# A minibinder at the surface of a bacterial M67 peptidase

The target was a bacterial peptidase of the M67 family, or possibly one domain of it. Its binding site combined a helical face, bearing both aromatic and acidic side chains, with neighbouring loops and strands.

Target sequence: MPDALWLSPAHLDAIIEHARIHKPLEACGILAGDGEGRVREVFLMDNAEHSPTLYMMDSREQFRVFDEIDREGLELVAIFHSHPHSPAVPSPRDCELAFYPDALYLIVSLMDEQPDCHAYRIVDNQVEEAEIVVTGEDELP

The 84-residue starting binder: MSEDERKVKAFLKGVREFADNLEEELKKYEGDPENPNLLRRLRNLVKVLRTFLTMVGGKSHKETVEYYKQIIKDAVEYLKEPDN

Predicted structure:
């Protein structure tokens, strides 16, 4: 279980832009990397068409994403989602629905003009903030 | 809480229980699986179910059930894919 979430500026920019594009809806995605919390790939989960039946996620794409993670020898490091109108703090629902005890939860708040990002460990309804370290890809361990 | 929200909450609880039970059952086969690719794909199904549970929100009961049905349909096809 990683103590911190390590990602590049490019990874963080992609996550924030994805969240902005989906506002006022929540955006989400998957961060894959190594067992030390270093993000190697960002998988943005969206559906280009906003409809009641198709806009959340394409599950065939999700199966493909997890196959790709397996093929690359990577693992799930974090799940992210955005709060378009609330702080970057897990809601009671977020805690209730946290089903990946070995992954971090990255929350991106767009409540204010400047995005606010926080990472958490959520286990058995216990929330602990984790550090976010933004560094260049050539500096990742 | 509205009747729709109550139905959504109950439905998602059932999906969570299914995912948890499936994962626990799959642990019994980790030591020497006769079909390691099927075991891997079933673990990926658990991951997709957990992703759905974590990311679903703001949808009606009808929409939530429709997404779940699509996940299961896609899972059946995914599990049938040939190993290469």
């Amino acid at each position: 279980m990683p103590d911190a979430l390590w990602l590049s500026p490019a990874h963080l920019d992609a996550i924030i832009e994805h969240a902005r594009i989906h506002k006022p809806l929540e955006a989400c995605g998957i961060l894959a990397g190594d067992g030390e919390g270093r993000v190697r790939e960002v998988f943005l989960m969206d559906n280009a068409e906003h409809s009641p039946t198709l806009y959340m996620m394409d599950s065939r794409e999700q199966f493909r994403v997890f196959d790709e993670i397996d093929r690359e020898g990577l693992e799930l490091v974090a799940i992210f989602h955005s709060h378009p109108h609330s702080p970057a703090v897990p809601s009671p629902r977020d805690c209730e629905l946290a089903f990946y005890p070995d992954a971090l939860y990255l929350i991106v708040s767009l409540m204010d003009e400047q995005p606010d990002c926080h990472a958490y460990r959520i286990v058995d309804n216990q929330v602990e903030e984790a550090e976010i370290v933004v560094t260049g890809e050539d500096e990742l361990p | 809480m509205s009747e729709d929200e109550r139905k959504v909450k109950a439905f998602l609880k059932g999906v969570r229980e299914f995912a948890d039970n499936l994962e626990e059952e799959l642990k019994k086969y980790e030591g020497d699986p006769e079909n390691p690719n099927l075991l891997r794909r079933l673990r990926n199904l658990v991951k997709v179910l957990r992703t759905f549970l974590t990311m679903v929100g703001g949808k009606s009961h009808k929409e939530t059930v429709e997404y779940y049905k699509q996940i299961i349909k896609d899972a059946v096809e995914y599990l049938k894919e040939p190993d290469n």

All structures here were generated by a model, and their effects on binding were computed rather than measured.

Binder helix 2 made most of the initial contacts, flanked by helices 1 and 3. Each step made one or more swaps in the parent sequence, meaning the best design up to that point.

## Around the target's aromatic and acidic face

In terms of predicted binding, V48I+L53E was a large step backward from the parent sequence. Binder Ile48 touched the target's Gln62, Phe63 and Phe66 as valine had, and Glu53 still met target Phe99. However, hydrogen bonds to the target's Tyr100 and Leu97 disappeared, despite a new salt bridge from binder Glu5 to target Arg93. Either extra bulk at 48 or a charge beside an aromatic ring may have unsettled the helix.

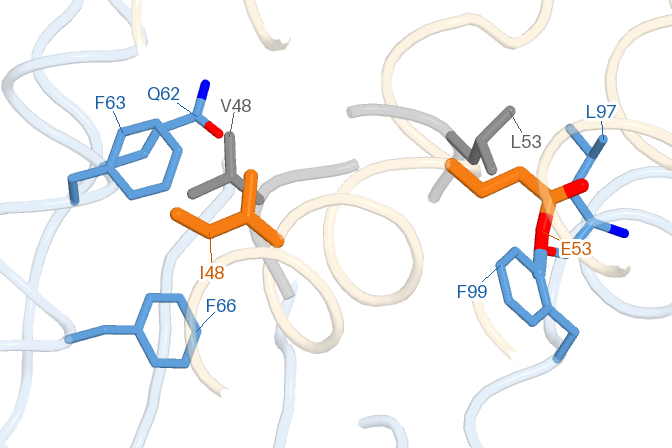
V48I+L53E near target Gln62, Phe63, Phe66 and Phe99, with old side chains gray, new ones orange and target residues blue. These views use one predicted model apiece and draw its polar contacts as dashes; the description keeps to bonds found in a majority of the models.

R40Y+L45N+E63Q was a large predicted loss for binding. The variant could not be placed reliably on the target. In the parent, binder Arg40 formed salt bridges with target Asp67 and Asp70, Leu45 lay against target Phe63, and Glu63 had no lasting partner. Removing both a complementary charge and a hydrophobic contact was plausibly costly, though no single swap could be blamed.

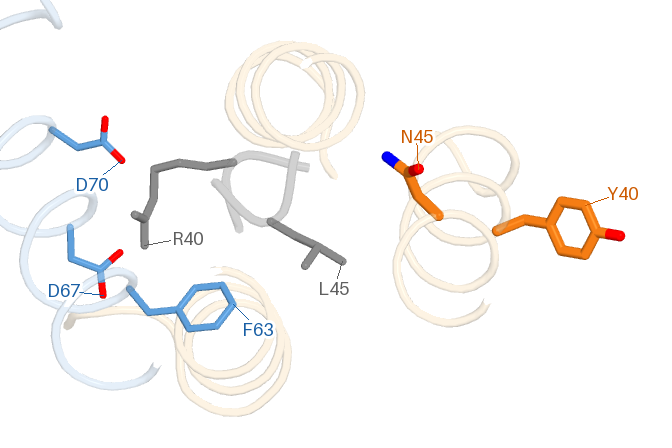
R40Y+L45N, overlaid on the earlier pose, near target Phe63, Asp67 and Asp70.

As far as modelled binding went, E63H was highly detrimental. Again no dependable binding arrangement emerged. Binder Glu63, in helix 3, had not consistently touched the target, so the contacts left this result unexplained.

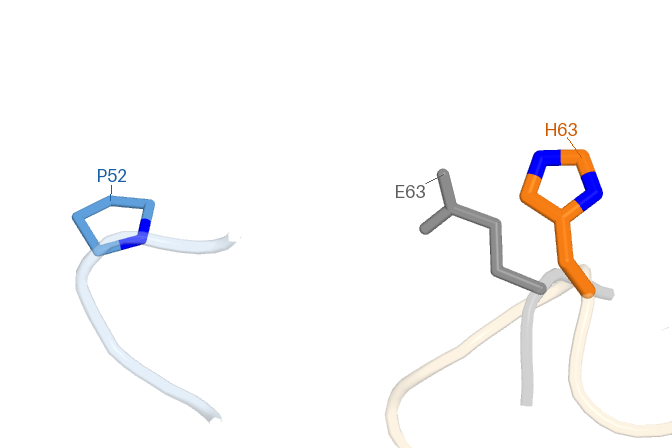
E63H near target Pro52.

R40K+V48I+K59R rendered the binder far less potent in the prediction. Its placement was uncertain, leaving no new contacts to read. The swaps altered the binder's salt-bridging Arg40, its snug Val48 and its loop residue Lys59, which had only grazed target Met56. V48I had now appeared in two poor variants, but never alone.

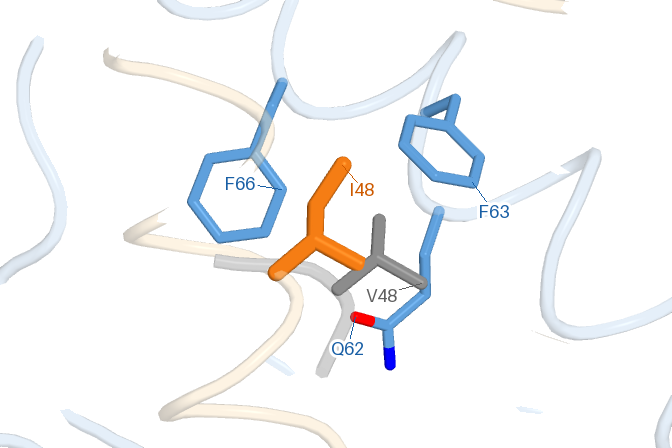
V48I beside target Gln62, Phe63 and Phe66.

## Helices 1 and 2 along the target's loops

The modelled interaction of the R16F+M55Q variant gained strength over the parent sequence. Binder Phe16 took over arginine's contact with target Phe99, pairing one aromatic ring with another. Binder Met55 had reached the target's Cys28, Gly29 and Ile79, whereas Gln55 found no regular partner. Better ring packing or the release of an awkwardly placed methionine could have explained the gain. Both swaps were carried forward.

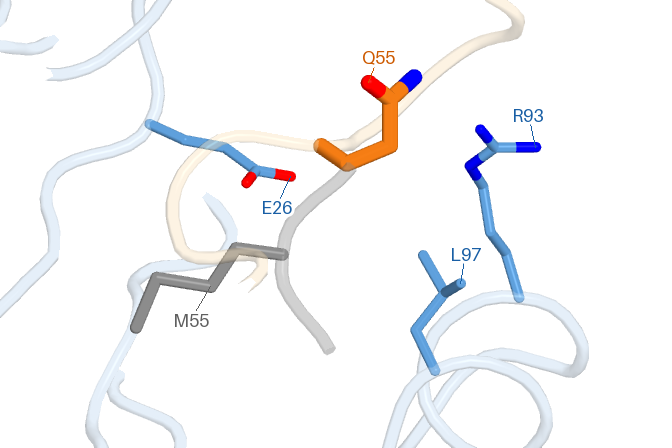
M55Q, with the old binder overlaid on the new pose, near target Glu26, Arg93 and Leu97.

In terms of computed binding, R40K+K47F+L53I fell far behind the parent sequence. Binder Phe47 preserved lysine's contacts with target Phe66 and Tyr100, and Ile53 reached target Leu97, where leucine had lacked a consistent partner. Binder Lys40 still touched target Asp70 but lost the salt bridges to it and Asp67. Arginine's broad guanidinium group may span those carboxylates better than lysine's amine, although this swap was not isolated.

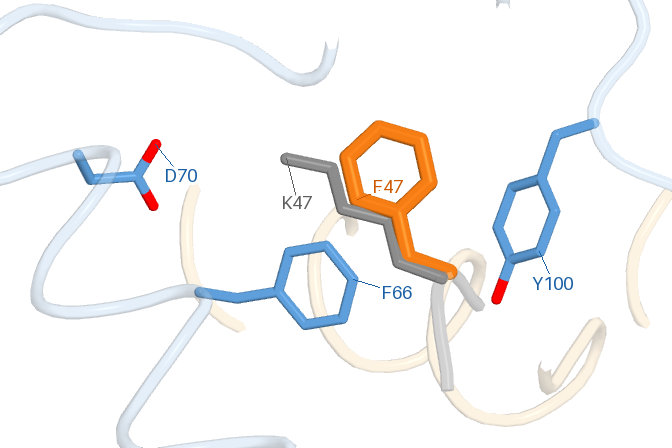
K47F beside target Phe66, Asp70 and Tyr100.

N44M+T51Y+T54I was a heavy loss for predicted binding. The model found no convincing way to seat this variant. Binder Asn44 had touched target Phe66 and hydrogen-bonded to Asp70, while binder Thr51 met target Tyr100 and Thr54 brushed target Tyr55. All three replacements were larger, so crowding along helix 2 was a reasonable inference, as was the loss of asparagine's hydrogen bond.

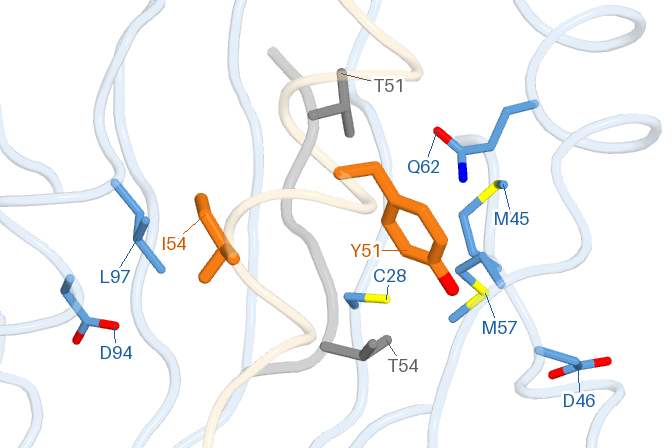
T51Y+T54I, overlaid on the earlier pose, near target Met57, Gln62, Asp94 and Leu97.

## The Met56 loop and nearby hydrophobic surface

As far as predicted binding went, Y67H was beneficial. Binder His67, in helix 3, kept tyrosine's contact with target Met56 and added a hydrogen bond to target Glu49, which binder Lys59 now also touched. The smaller ring may have fitted this loop more comfortably. The swap joined the parent sequence.

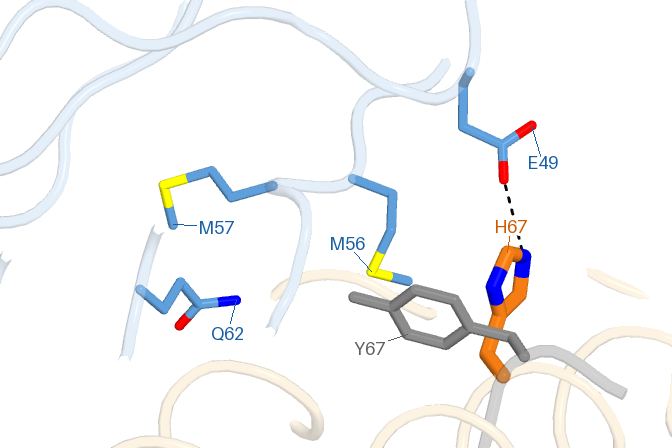
Y67H near target Glu49, Met56, Met57 and Gln62.

L12R+F52L rendered the binder less potent in the model. Binder Arg12 only skimmed target Leu97, which leucine had rested against, and Leu52 met target Gln62 in place of phenylalanine's partner, Met56. Binder His67 and Lys59 also lost their links to target Glu49, and Lys59 its hydrogen bond to the target's Tyr55 backbone. The effects thus seemed to spread beyond the swapped positions.

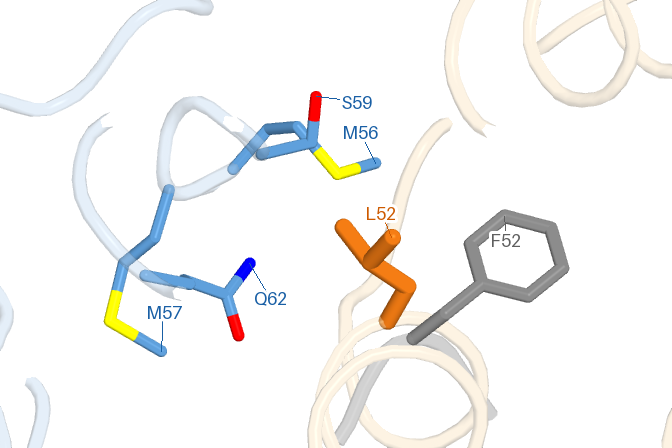
F52L near target Met56, Met57, Ser59 and Gln62.

The M1P+L12A+T51I variant made a stronger predicted interaction than the parent sequence. Binder Thr51 had by now been hydrogen-bonding to target Gln62 and touching Ile79; isoleucine traded that bond for packing against Gln62, Phe66 and Ile79. Binder Ala12 left target Leu97, which binder Val56 picked up, and position 1 stayed clear of the target. Some contacts with target Glu49, Met56 and Met57 lapsed. Filling the hydrophobic space at 51 was the likeliest benefit, but the three swaps were tested, and kept, together.

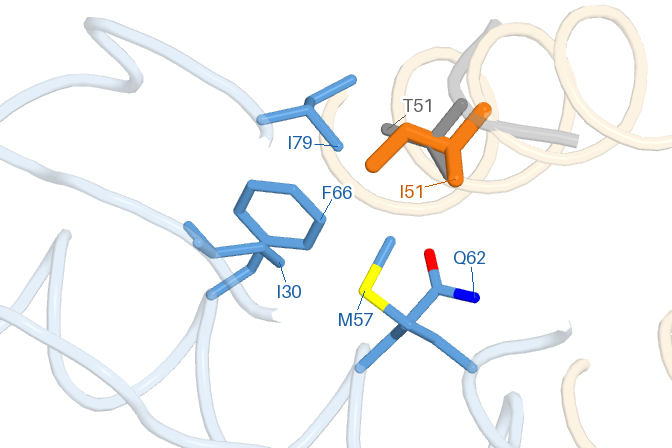
T51I among target Ile30, Met57, Gln62, Phe66 and Ile79.

## Helices 2 and 3 against the target's helical face

In terms of expected binding, Y78K was a major step backward. Binder Tyr78 had lain against target Phe63 and Asp67 and hydrogen-bonded to the latter. Lysine still reached Phe63 and formed a salt bridge with Asp67, while binder Asp74 lost an unfavourable approach to target Asp58. These apparently better electrostatics did not compensate, suggesting that the ring's broad, rigid surface mattered more.

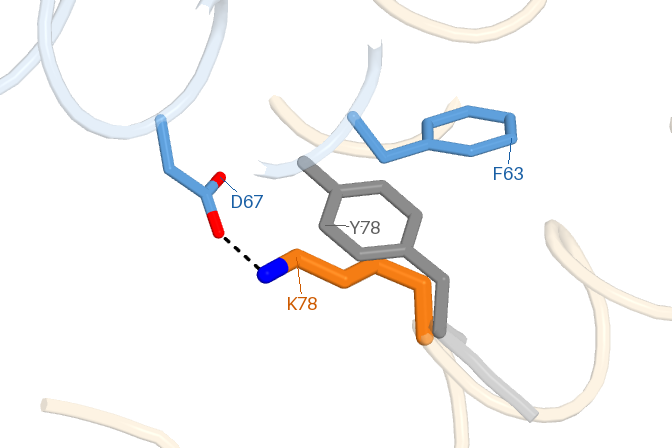
Y78K beside target Phe63 and Asp67.

N44R+V48Y+G58A was a severe loss for computed binding. No trustworthy complex resulted. Binder Asn44 and Val48 had both sat against target Phe66, where much larger side chains might not fit. Binder Gly58 had lightly touched target Leu54 and Arg93, and alanine could also have restricted its loop. The effects could not be separated.

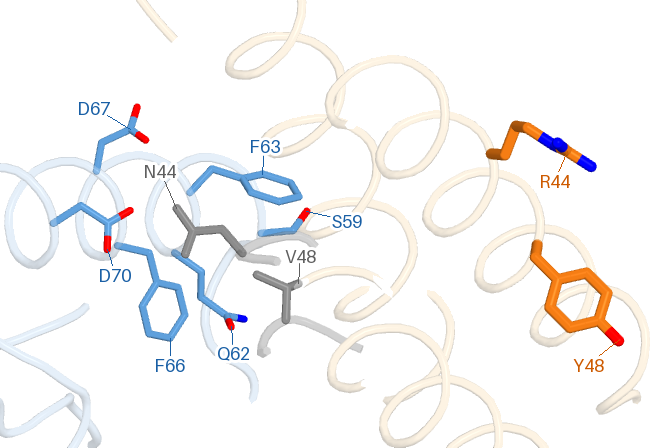
V48Y+N44R, overlaid on the earlier pose, near target Gln62, Phe63, Phe66 and Asp70.

## The rim, from Tyr55 to Phe99 of the target

As far as modelled binding went, H67V was roughly neutral. Binder Val67 touched target Met56 as histidine did, and binder Lys59 joined that contact. Histidine's bond to target Glu49 was already absent in this parent, so a side chain smaller than tyrosine may have been the main requirement. His67 stayed.

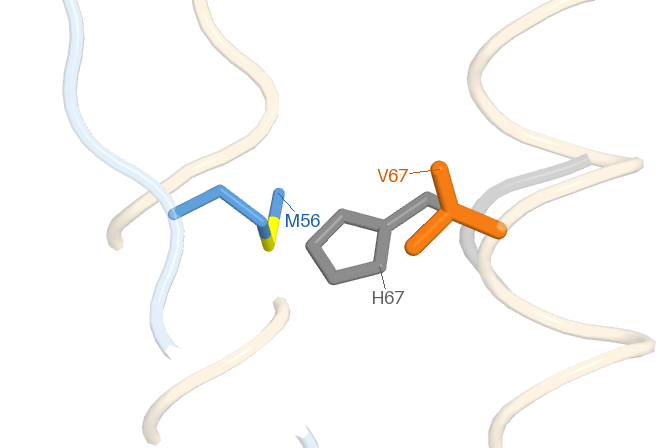
H67V beside target Met56.

Q55L rendered the binder less potent, according to the prediction. In this parent, binder Gln55 lay against target Tyr55 and hydrogen-bonded to the target's Met57 backbone. Leucine touched Met57 but kept neither interaction, and new contacts with target Met56 and Arg93 did not make up the difference. Together with the earlier replacement of methionine, this suggested a preference for a polar amide here.

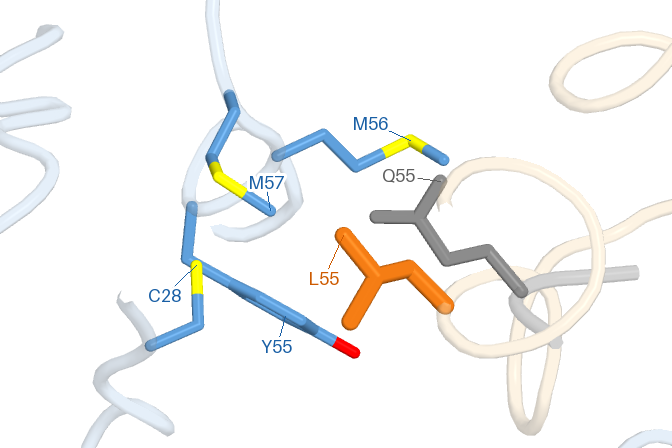
Q55L near target Cys28, Tyr55, Met56 and Met57.

The computed interaction of the I51Q+T54F variant lost much strength against the parent sequence. Binder Gln51 kept target Ile79 but gave up Gln62 and Phe66. Binder Phe54 still met target Tyr105 and added Asp94 and Ala98, but lacked threonine's hydrogen bond to target Tyr55. Poorer hydrophobic filling, the missing bond or both may have been responsible.

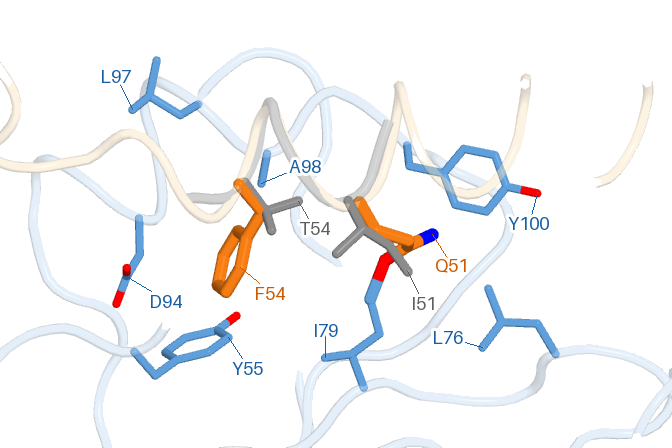
T54F+I51Q near target Tyr55, Ile79, Asp94 and Ala98.

In terms of predicted binding, K13R was neither a clear gain nor a clear loss. Binder Lys13 had no persistent contact, and arginine just reached target Phe99, while binder Ala12 came against target Leu97. The position seemed peripheral, and the swap was not kept.

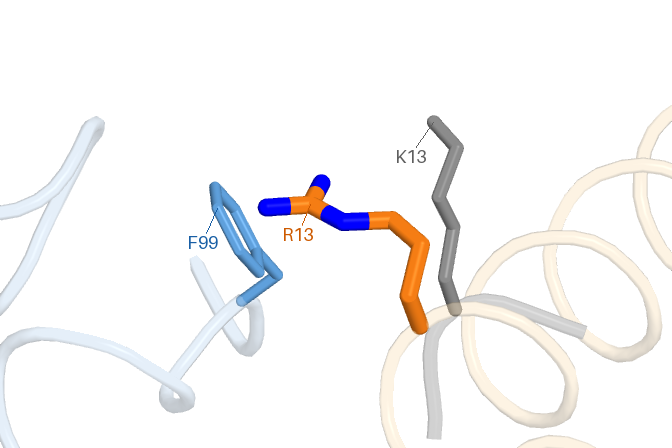
K13R near target Phe99.

## The interface as a whole

The best design carried M1P+L12A+R16F+T51I+M55Q+Y67H. It was predicted to bind far better than the starting binder, and its interface was modelled with confidence.

Final sequence: PSEDERKVKAFAKGVFEFADNLEEELKKYEGDPENPNLLRRLRNLVKVLRIFLTQVGGKSHKETVEHYKQIIKDAVEYLKEPDN

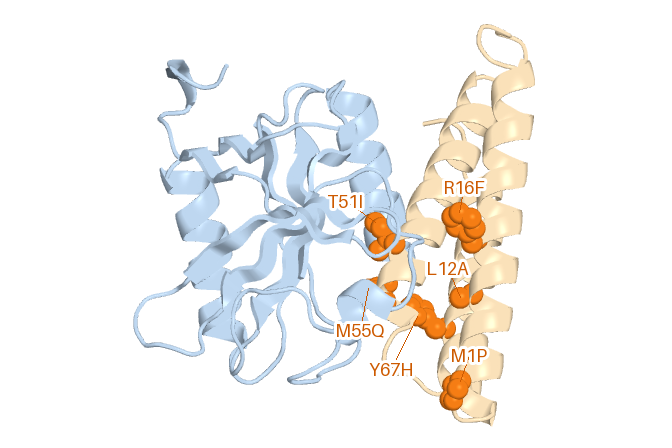
The final complex, with the target pale blue, the binder pale orange and side chains that differ from the start as orange spheres.

The predictions favored a closely fitted hydrophobic centre on binder helix 2: Leu45 and Val48 against target Phe63, and Ile51 against target Phe66 and Ile79. Around it they favored polar partners, with binder Arg40 and Asn44 facing the target's acidic patch at Asp67 and Asp70, and binder Thr54 and Gln55 bonding to the target's Tyr55 and Met57 backbone. On the flanks, they favored binder Phe16 against target Phe99, Tyr78 against target Phe63 and Asp67, and histidine or valine at 67 against target Met56.

Single swaps argued against lysine at binder position 78, leucine at 55 and, for unclear reasons, histidine at 63. Combined swaps argued more tentatively against replacing binder Arg40, enlarging positions 44, 48 or 54, or putting tyrosine or glutamine at 51.